# Mutating an antibody Fv against a transcriptional regulator

The target, a transcriptional regulator (residues unprefixed): MTLTDASRHPFSDHPHAPASTCSAEHPESTVIRDVLSRLGDKWSLLVIGLLHDRSLRFTELQRRIDGISHRMLTQTLRSLERDGLVSRTSYPEIPPRVEYAATPLGRSLAEPVLGLVGWAAEHHAEIDAAREAYDGA

The starting Fv (heavy chain H:, light chain L:, each numbered sequentially): VH: QVQLVQSGSELKKPGASVKVSCKASGYNLNNVLIHWVRQAPGQGLEWMGWILWGPEITTYADDFKGRFVFSLDTSVSTAYLQISSLKAEDTAVYYCARVDNKTKQFAYWGQGTLVTVSS VL: DIVMTQSPLSLPVTPGEPASISCKSSQSFPSPELANYLFAWYLQKPGQSPQLLIYWASNRASGVPDRFSGSGSGTDFTLKISRVEAEDVGVYYCKQQLFHVAFGQGTKLEIK

Here is the predicted structure of the unmutated complex.
């Protein structure tokens, strides 16, 4: 298959492209967008907020996050574990006890996450009022 | 009217634990922050952190990480501050407070709970 | 963390005279409007819980007499009382709040 080079450098067709330029396609800008995309959903933020200072079992996380399905929490925890933000620990009991906690990397993210959560809690009424005004216009 | 009503004063020995309650009345608390503020005798106000009603997400100021634990009992609309391994310097009045939606400032305060720790 | 520094810490005032309390924030913000929005003054009268006095740096809370006024400029905030009355006795606190909350040390206003 011969179509792959266009995707590697979408601007490579320029005959005199600058040798050293910053572009939206630079790998560092893509990494930032990828991280923000993965962490920008409400489930990931709430899980990090719940786990930054405690470990919890799956059922306790699900109970505390209103509206999250079992499948969605499973996917969220797997994604956060894959990103190295959450760890899963299995204790040798019968049946085994499984708990989730933030890793050191996950805790380093906690401050901005808690800031956003606190802001949302204290300002959502203004957002709701603005949305109602917009929708009723 | 929105009110925050706190439990009565406590006298404790060093090493004991205490649990201060803050009952919120007159409104729905979903997605509300309850803030805790300490005031040692003759001293100023010191913010301790908050707890989010619902998911029970917490934030603690640096000086209050460890022995200070915020919790909720949603069935009785009550927030709690638990202090373990009490020290004499924990002697203080403890307030709960809530932001007013109009001013975005602490406009609703509990009456305060005096915790005295002495041998 | 934001540190709020008040001056003076003790303020004896003759009844009927003006009073002024200064508060300086250790945190600057890109917008003066944001700095003011996050800023408030509280009064704690003897034996009472704190009560909101001024919000958004210059707006009086409900029921606060118009002899109280506030202003802000960047990191410097001022509370003024045009004519002090006996009921104004207590400790005045500045506060600024973004994610964490910071109170000033308090200014004890006394009649003398």
């Amino acid at each position: 298959m011969t179509l792959t080079d266009a995707s590697r450098h979408p601007f490579s067709d320029h005959p005199h492209a600058p040798a050293s330029t910053c572009s939206a396609e630079h790998p560092e800008s893509t990494v930032i967008r990828d991280v923000l995309s993965r962490l920008g959903d409400k489930w990931s933020l709430l899980v990090i907020g719940l786990l930054h200072d405690r470990s919890l079992r799956f059922t306790e996380l699900q109970r505390r996050i209103d509206g999250i399905s079992h499948r969605m929490l499973t996917q969220t925890l797997r994604s956060l574990e894959r990103d190295g933000l959450v760890s899963r620990t299995s204790y040798p009991e019968i049946p085994p006890r499984v708990e989730y906690a933030a890793t050191p990397l996950g805790r380093s993210l906690a401050e901005p996450v808690l800031g956003l959560v606190g802001w949302a809690a204290e300002h959502h009424a203004e957002i709701d009022a603005a949305r109602e005004a917009y929708d009723g216009a | 009217q929105v009110q925050l009503v706190q439990s009565g004063s406590e006298l404790k020995k060093p090493g004991a634990s205490v649990k201060v309650s803050c009952k919120a009345s007159g409104y729905n608390l979903n997605n509300v922050l309850i803030h805790w503020v300490r005031q040692a005798p003759g001293q100023g106000l010191e913010w301790m952190g908050w707890i989010l009603w619902g998911p029970e997400i917490t934030t603690y100021a640096d000086d209050f990480k460890g022995r200070f634990v915020f919790s909720l009992d949603t069935s009785v609309s009550t927030a709690y501050l638990q202090i373990s391994s009490l020290k004499a310097e924990d002697t203080a009045v403890y307030y709960c407070a809530r932001v007013d939606n109009k001013t975005k400032q602490f406009a609703y305060w509990g009456q305060g709970t005096l915790v005295t720790v002495s041998s | 963390d934001i540190v709020m520094t008040q001056s003076p810490l003790s303020l004896p005032v003759t009844p009927g005279e003006p009073a002024s309390i200064s508060c300086k924030s250790s945190q600057s913000f890109p917008s003066p409007e944001l700095a003011n929005y996050l800023f408030a003054w509280y009064l704690q009268k003897p034996g009472q819980s704190p009560q909101l006095l001024i919000y958004w740096a210059s707006n009086r809370a409900s029921g606060v007499p118009d002899r109280f006024s506030g202003s802000g400029s960047g990191t410097d905030f001022t509370l003024k009382i045009s004519r002090v009355e006996a009921e104004d006795v207590g400790v005045y606190y500045c506060k600024q709040q973004l994610f964490h909350v910071a109170f000033g040390q308090g200014t004890k206003l006394e009649i003398k």

All structures and changes in binding are computational predictions, unconfirmed by measurement.

## Design 1: H:Leu33 to His, H:Pro55 to Val, H:Ile57 to Trp

Problem: H:Leu33 rests against Gly118, Ala121 and Glu122, H:Pro55 grazes Leu50 and Arg64, and H:Ile57 sits against Leu46, Gly49 and Leu50. What happens when they become His, Val and Trp?

Solution: Predicted affinity is lower, and the parent stays. No reliable binding arrangement emerges. Trp may be too bulky for its site, but the mutations cannot be judged separately.

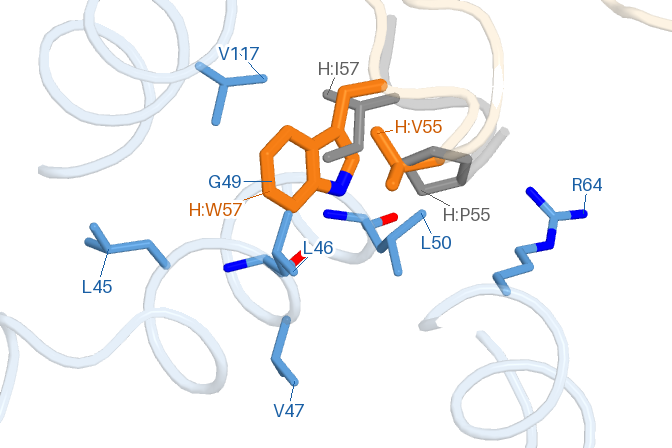
H:Ile57 to Trp and H:Pro55 to Val on the parent's pose, with old side chains gray, new ones orange and target residues, including Leu46, Gly49 and Leu50, blue. Throughout, dashed lines are the polar contacts of just the one model drawn; the description keeps to bonds found in a majority of the models.

## Design 2: H:Trp50 to Asn, L:Phe99 to Asp

Problem: H:Trp50 covers Leu114 and Gly118, while L:Phe99 lies against Gly115. How do small polar replacements fare?

Solution: The pair is predicted to impair binding and is dropped. Its docking is uncertain. Glycines leave shallow patches on a helix, which aromatic rings probably cover better than Asn or Asp.

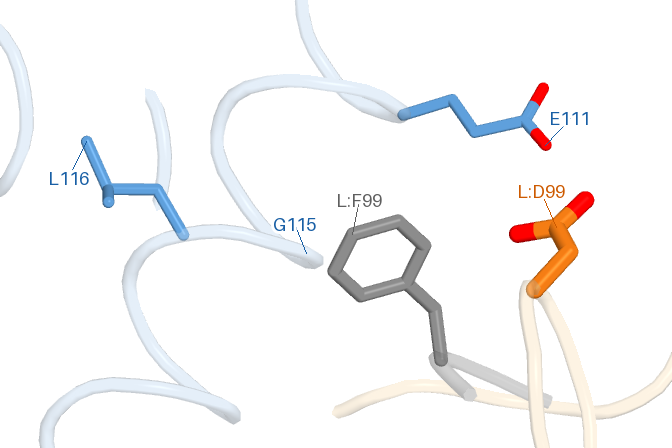
L:Phe99 to Asp, overlaid on the parent's pose near Glu111, Gly115 and Leu116.

## Design 3: L:Leu98 to Lys

Problem: L:Leu98, in CDR-L3, makes no consistent target contact. Does Lys here matter?

Solution: The mutation comes out ahead in the prediction and joins the parent. Lys makes no lasting contact either, but neighboring L:Phe99 now leans on Glu111, suggesting an indirect effect.

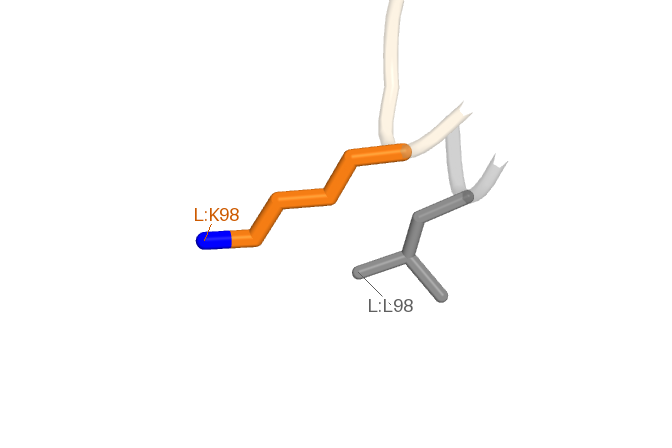
L:Leu98 to Lys, with no target residue near enough to show.

## Design 4: H:Leu33 to His, H:Leu52 to Tyr, H:Asn101 to Trp

Problem: H:Leu33 meets Gly118, Ala121 and Glu122. H:Leu52 brushes Val117 and Ala121, and H:Asn101 skims Glu122 and Ala125. What do rings at these positions do?

Solution: Predicted affinity is far lower, so the parent is kept. The model cannot place this variant with confidence. Together, the rings may crowd the target helix.

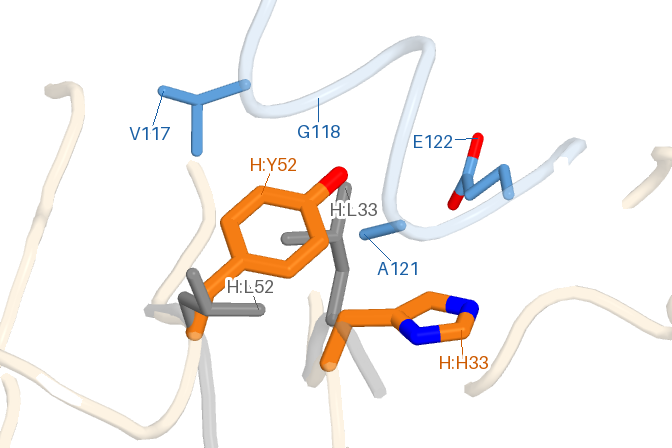
H:Leu33 to His and H:Leu52 to Tyr, overlaid on the parent's pose beside Val117, Gly118, Ala121 and Glu122.

## Design 5: H:Pro55 to Ile, L:His100 to Arg

Problem: H:Pro55 only grazes Leu50 and Arg64, and L:His100 has no regular target partner. How do Ile and Arg compare?

Solution: The pair is predicted to improve binding, and both carry forward. H:Ile55 nestles against Leu46 and Leu50, while L:Arg100 forms a salt bridge with Glu111. Either gain may outweigh the losses: H:Leu33 packing with Gly118, H:Lys104 packing with Glu126, and the hydrogen bond from H:His35 to Glu122.

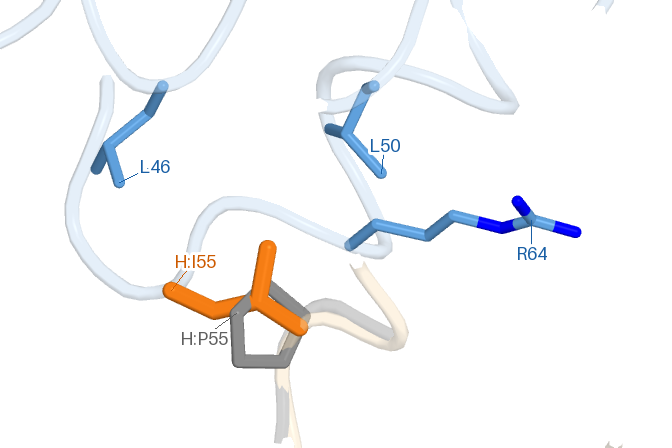
H:Pro55 to Ile beside Leu46, Leu50 and Arg64.

## Design 6: H:Asn31 to Tyr

Problem: H:Asn31, in CDR-H1, lightly touches Ala121 and His124. What does the larger Tyr change?

Solution: It is predicted to be tolerated, ranking about level, and the parent stays. Tyr makes the same glancing contacts, so its ring apparently adds little.

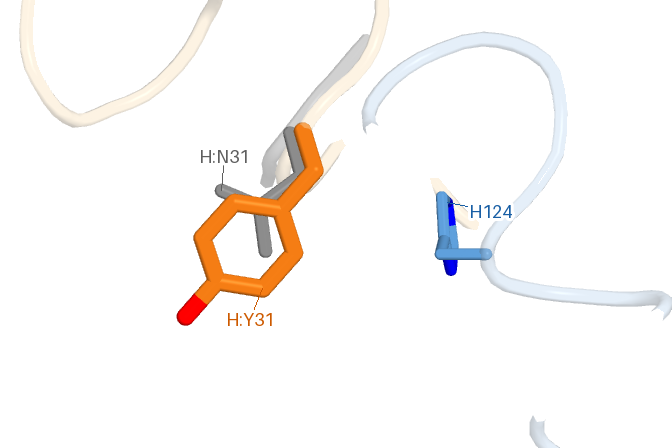
H:Asn31 to Tyr near His124.

## Design 7: L:Phe29 to Pro

Problem: L:Phe29, in CDR-L1, has no persistent contact with the target. Does a rigid Pro make a difference?

Solution: Predicted affinity is essentially unchanged, and Phe remains. Pro does not engage the target either, which may explain the indifference.

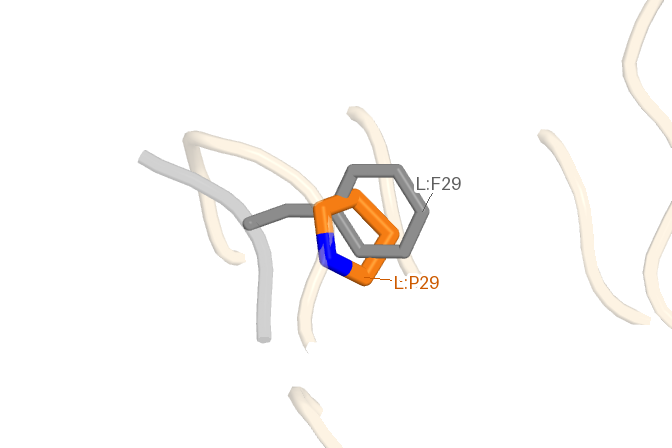
L:Phe29 to Pro, with no target residue within drawing range.

## Design 8: H:Ile55 to Val, L:Tyr37 to Asn, L:Arg100 to His

Problem: H:Ile55 contacts Leu46 and Leu50, L:Tyr37 hydrogen-bonds to His123, and L:Arg100 pairs with Glu111. What follows from shortening each?

Solution: The design comes out behind in the prediction and is set aside. Val keeps Leu50 but loses Leu46, and both the hydrogen bond and the salt bridge disappear. Reduced reach or the lost charge could be responsible.

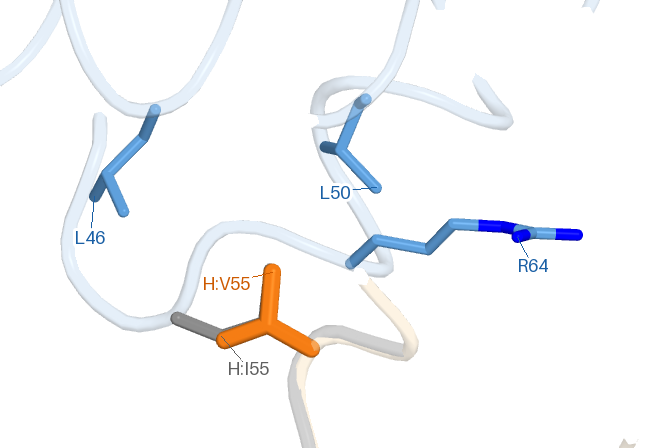
H:Ile55 to Val alongside Leu46, Leu50 and Arg64.

## Design 9: H:Asn31 to Tyr, H:Thr59 to Met, L:Leu38 to Asn

Problem: H:Asn31 skims Ala121 and His124, H:Thr59 just reaches Leu114, and L:Leu38 lacks a stable target contact. How do Tyr, Met and Asn fare together?

Solution: The design ranks higher and becomes the parent. H:Met59 settles against Leu114, H:Tyr31 still only skims, and L:Asn38 stays unengaged. Elsewhere, H:Trp50 gains Val117, and L:Tyr37 loses its bond to His123. Flexible, nonpolar Met is a plausible contributor, since Tyr alone is neutral, but no design isolates it.

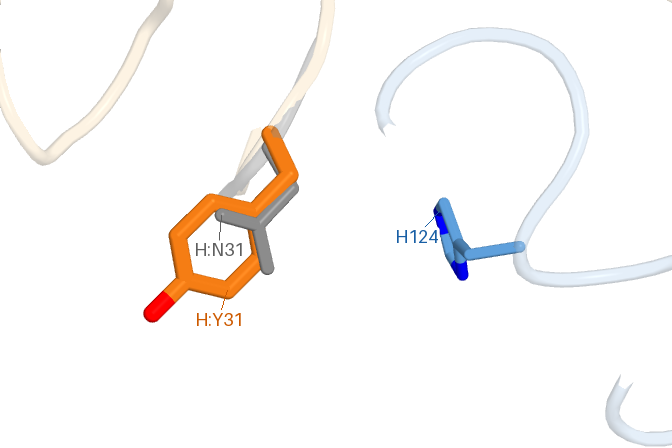
H:Asn31 to Tyr, shown with His124.

## Design 10: H:Ile57 to Ala

Problem: H:Ile57, in CDR-H2, sits among Leu46, Gly49, Leu50 and Val117. What does trimming it to Ala do?

Solution: The mutation is predicted to be severely damaging and is discarded. No trustworthy complex results. A methyl group probably leaves this hydrophobic pocket underfilled.

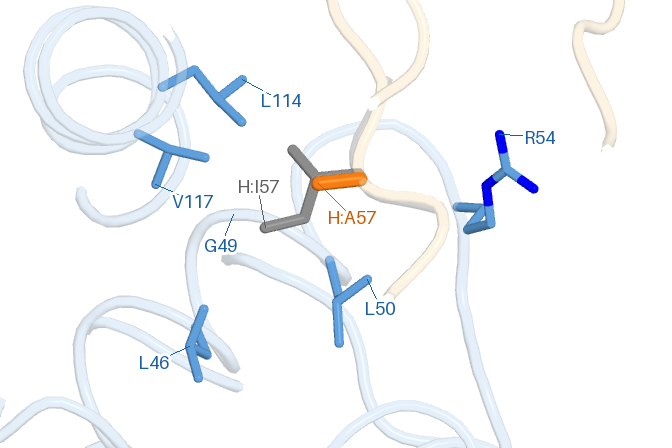
H:Ile57 to Ala amid Leu46, Gly49, Leu50 and Val117.

## Design 11: H:Ile55 to Asp

Problem: H:Ile55 lies against Leu46 and Leu50. With Arg64 nearby, how does an acidic side chain fare?

Solution: Asp ranks far lower, so Ile stays. It makes only faint contact with Leu46, Leu50, Arg64, Ile65 and Asp66, forming no salt bridge. The leucines likely make poor neighbors for a charge.

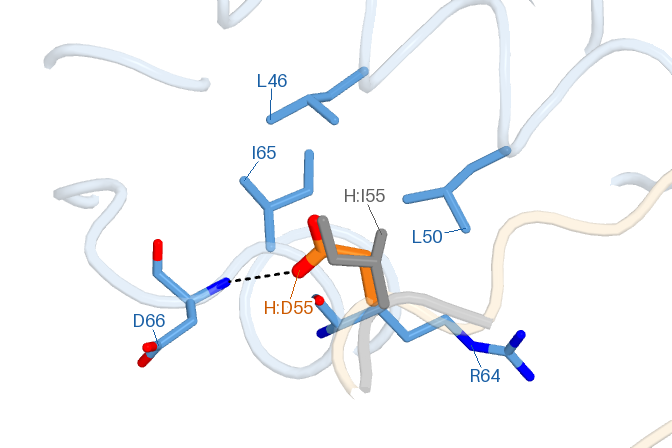
H:Ile55 to Asp near Leu46, Leu50, Arg64, Ile65 and Asp66.

## Design 12: H:Ile55 to Gly

Problem: Gly removes the side chain that meets Leu46 and Leu50, without adding charge. What is the effect?

Solution: It comes out far behind in the prediction, leaving the parent unchanged. Gly scarcely reaches Leu50 and Arg64. Lost nonpolar packing would explain both this and the Asp result, though Gly may also loosen the loop.

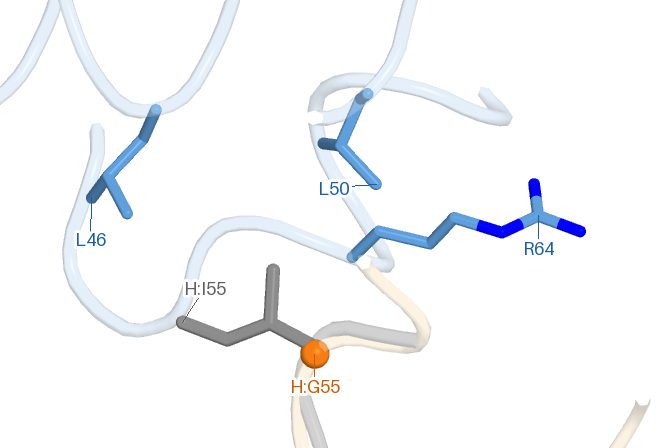
H:Ile55 to Gly with Leu46, Leu50 and Arg64.

## Design 13: H:Leu33 to Lys

Problem: H:Leu33 now rests on Ala121 and Glu122. What does a positive charge do here?

Solution: Lys is predicted to impair binding and is not kept. It forms a salt bridge with Glu122 and meets Gly118, while H:Lys104 gains packing against Glu122. However, H:Trp50 loses Val117, and the H:Glu56 salt bridge to Arg64 breaks. Accommodating Lys may cost more than it returns.

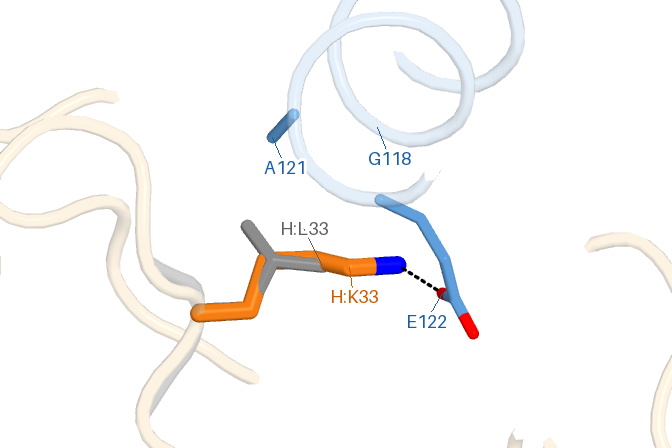
H:Leu33 to Lys beside Gly118, Ala121 and Glu122.

## Design 14: L:Gln97 to Lys

Problem: L:Gln97, in CDR-L3, hydrogen-bonds to Glu122 in the starting design but only brushes it in the parent. How does Lys compare?

Solution: The mutation is predicted to be advantageous and is adopted. L:Lys97 forms a salt bridge with Glu122, and L:Tyr37 regains its hydrogen bond to His123. From this position, Lys seemingly reaches the acid without disturbing other contacts.

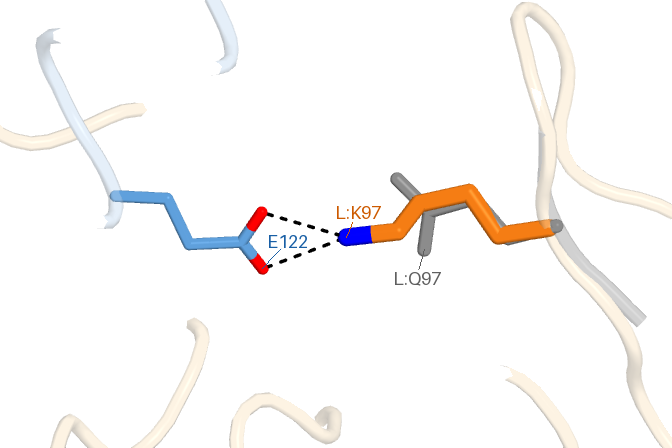
L:Gln97 to Lys next to Glu122.

## The resulting Fv

Design 14 is the best overall, with far higher predicted affinity than the start. It carries H:Asn31 to Tyr, H:Pro55 to Ile, H:Thr59 to Met, L:Leu38 to Asn, L:Gln97 to Lys, L:Leu98 to Lys and L:His100 to Arg.

Its sequence: VH: QVQLVQSGSELKKPGASVKVSCKASGYNLNYVLIHWVRQAPGQGLEWMGWILWGIEITMYADDFKGRFVFSLDTSVSTAYLQISSLKAEDTAVYYCARVDNKTKQFAYWGQGTLVTVSS VL: DIVMTQSPLSLPVTPGEPASISCKSSQSFPSPELANYNFAWYLQKPGQSPQLLIYWASNRASGVPDRFSGSGSGTDFTLKISRVEAEDVGVYYCKQKKFRVAFGQGTKLEIK

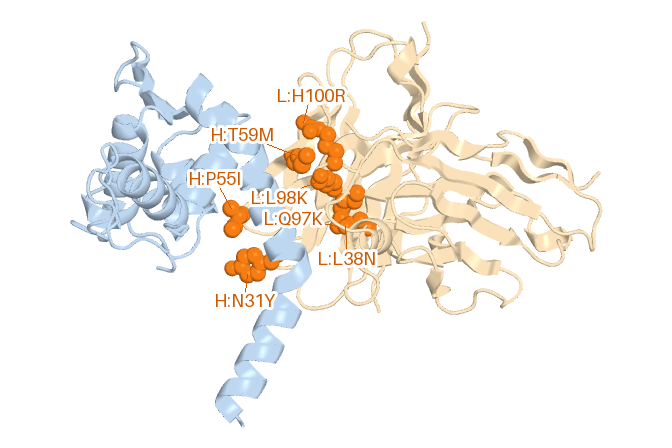
The whole complex, with the target pale blue, the binder pale orange and mutated side chains as orange spheres.

## What this target wants from a binder

The predictions favor a hydrophobic grip from CDR-H2. Branched, nonpolar H:Ile55 and H:Ile57 cover Leu46 and Leu50, while H:Trp50 and H:Met59, joined by L:Phe99, bring large nonpolar side chains to Leu114. H:Leu33 adds packing against Ala121.

They also favor complementary charges: L:Arg100 for Glu111, L:Lys97 for Glu122, H:Lys104 for Glu126 and H:Glu56 for Arg64. Hydrogen bonds link H:Thr58 to His52, Asp53 and Arg54, and L:Tyr37 to His123.

They argue against Ala at H:57, Gly or Asp at H:55, and Lys at H:33, where a new salt bridge comes with lost contacts elsewhere. Less certainly, since these mutations come in groups, they disfavor adding several rings around Ala121 and Glu122, or replacing H:Trp50 and L:Phe99 with small polar residues.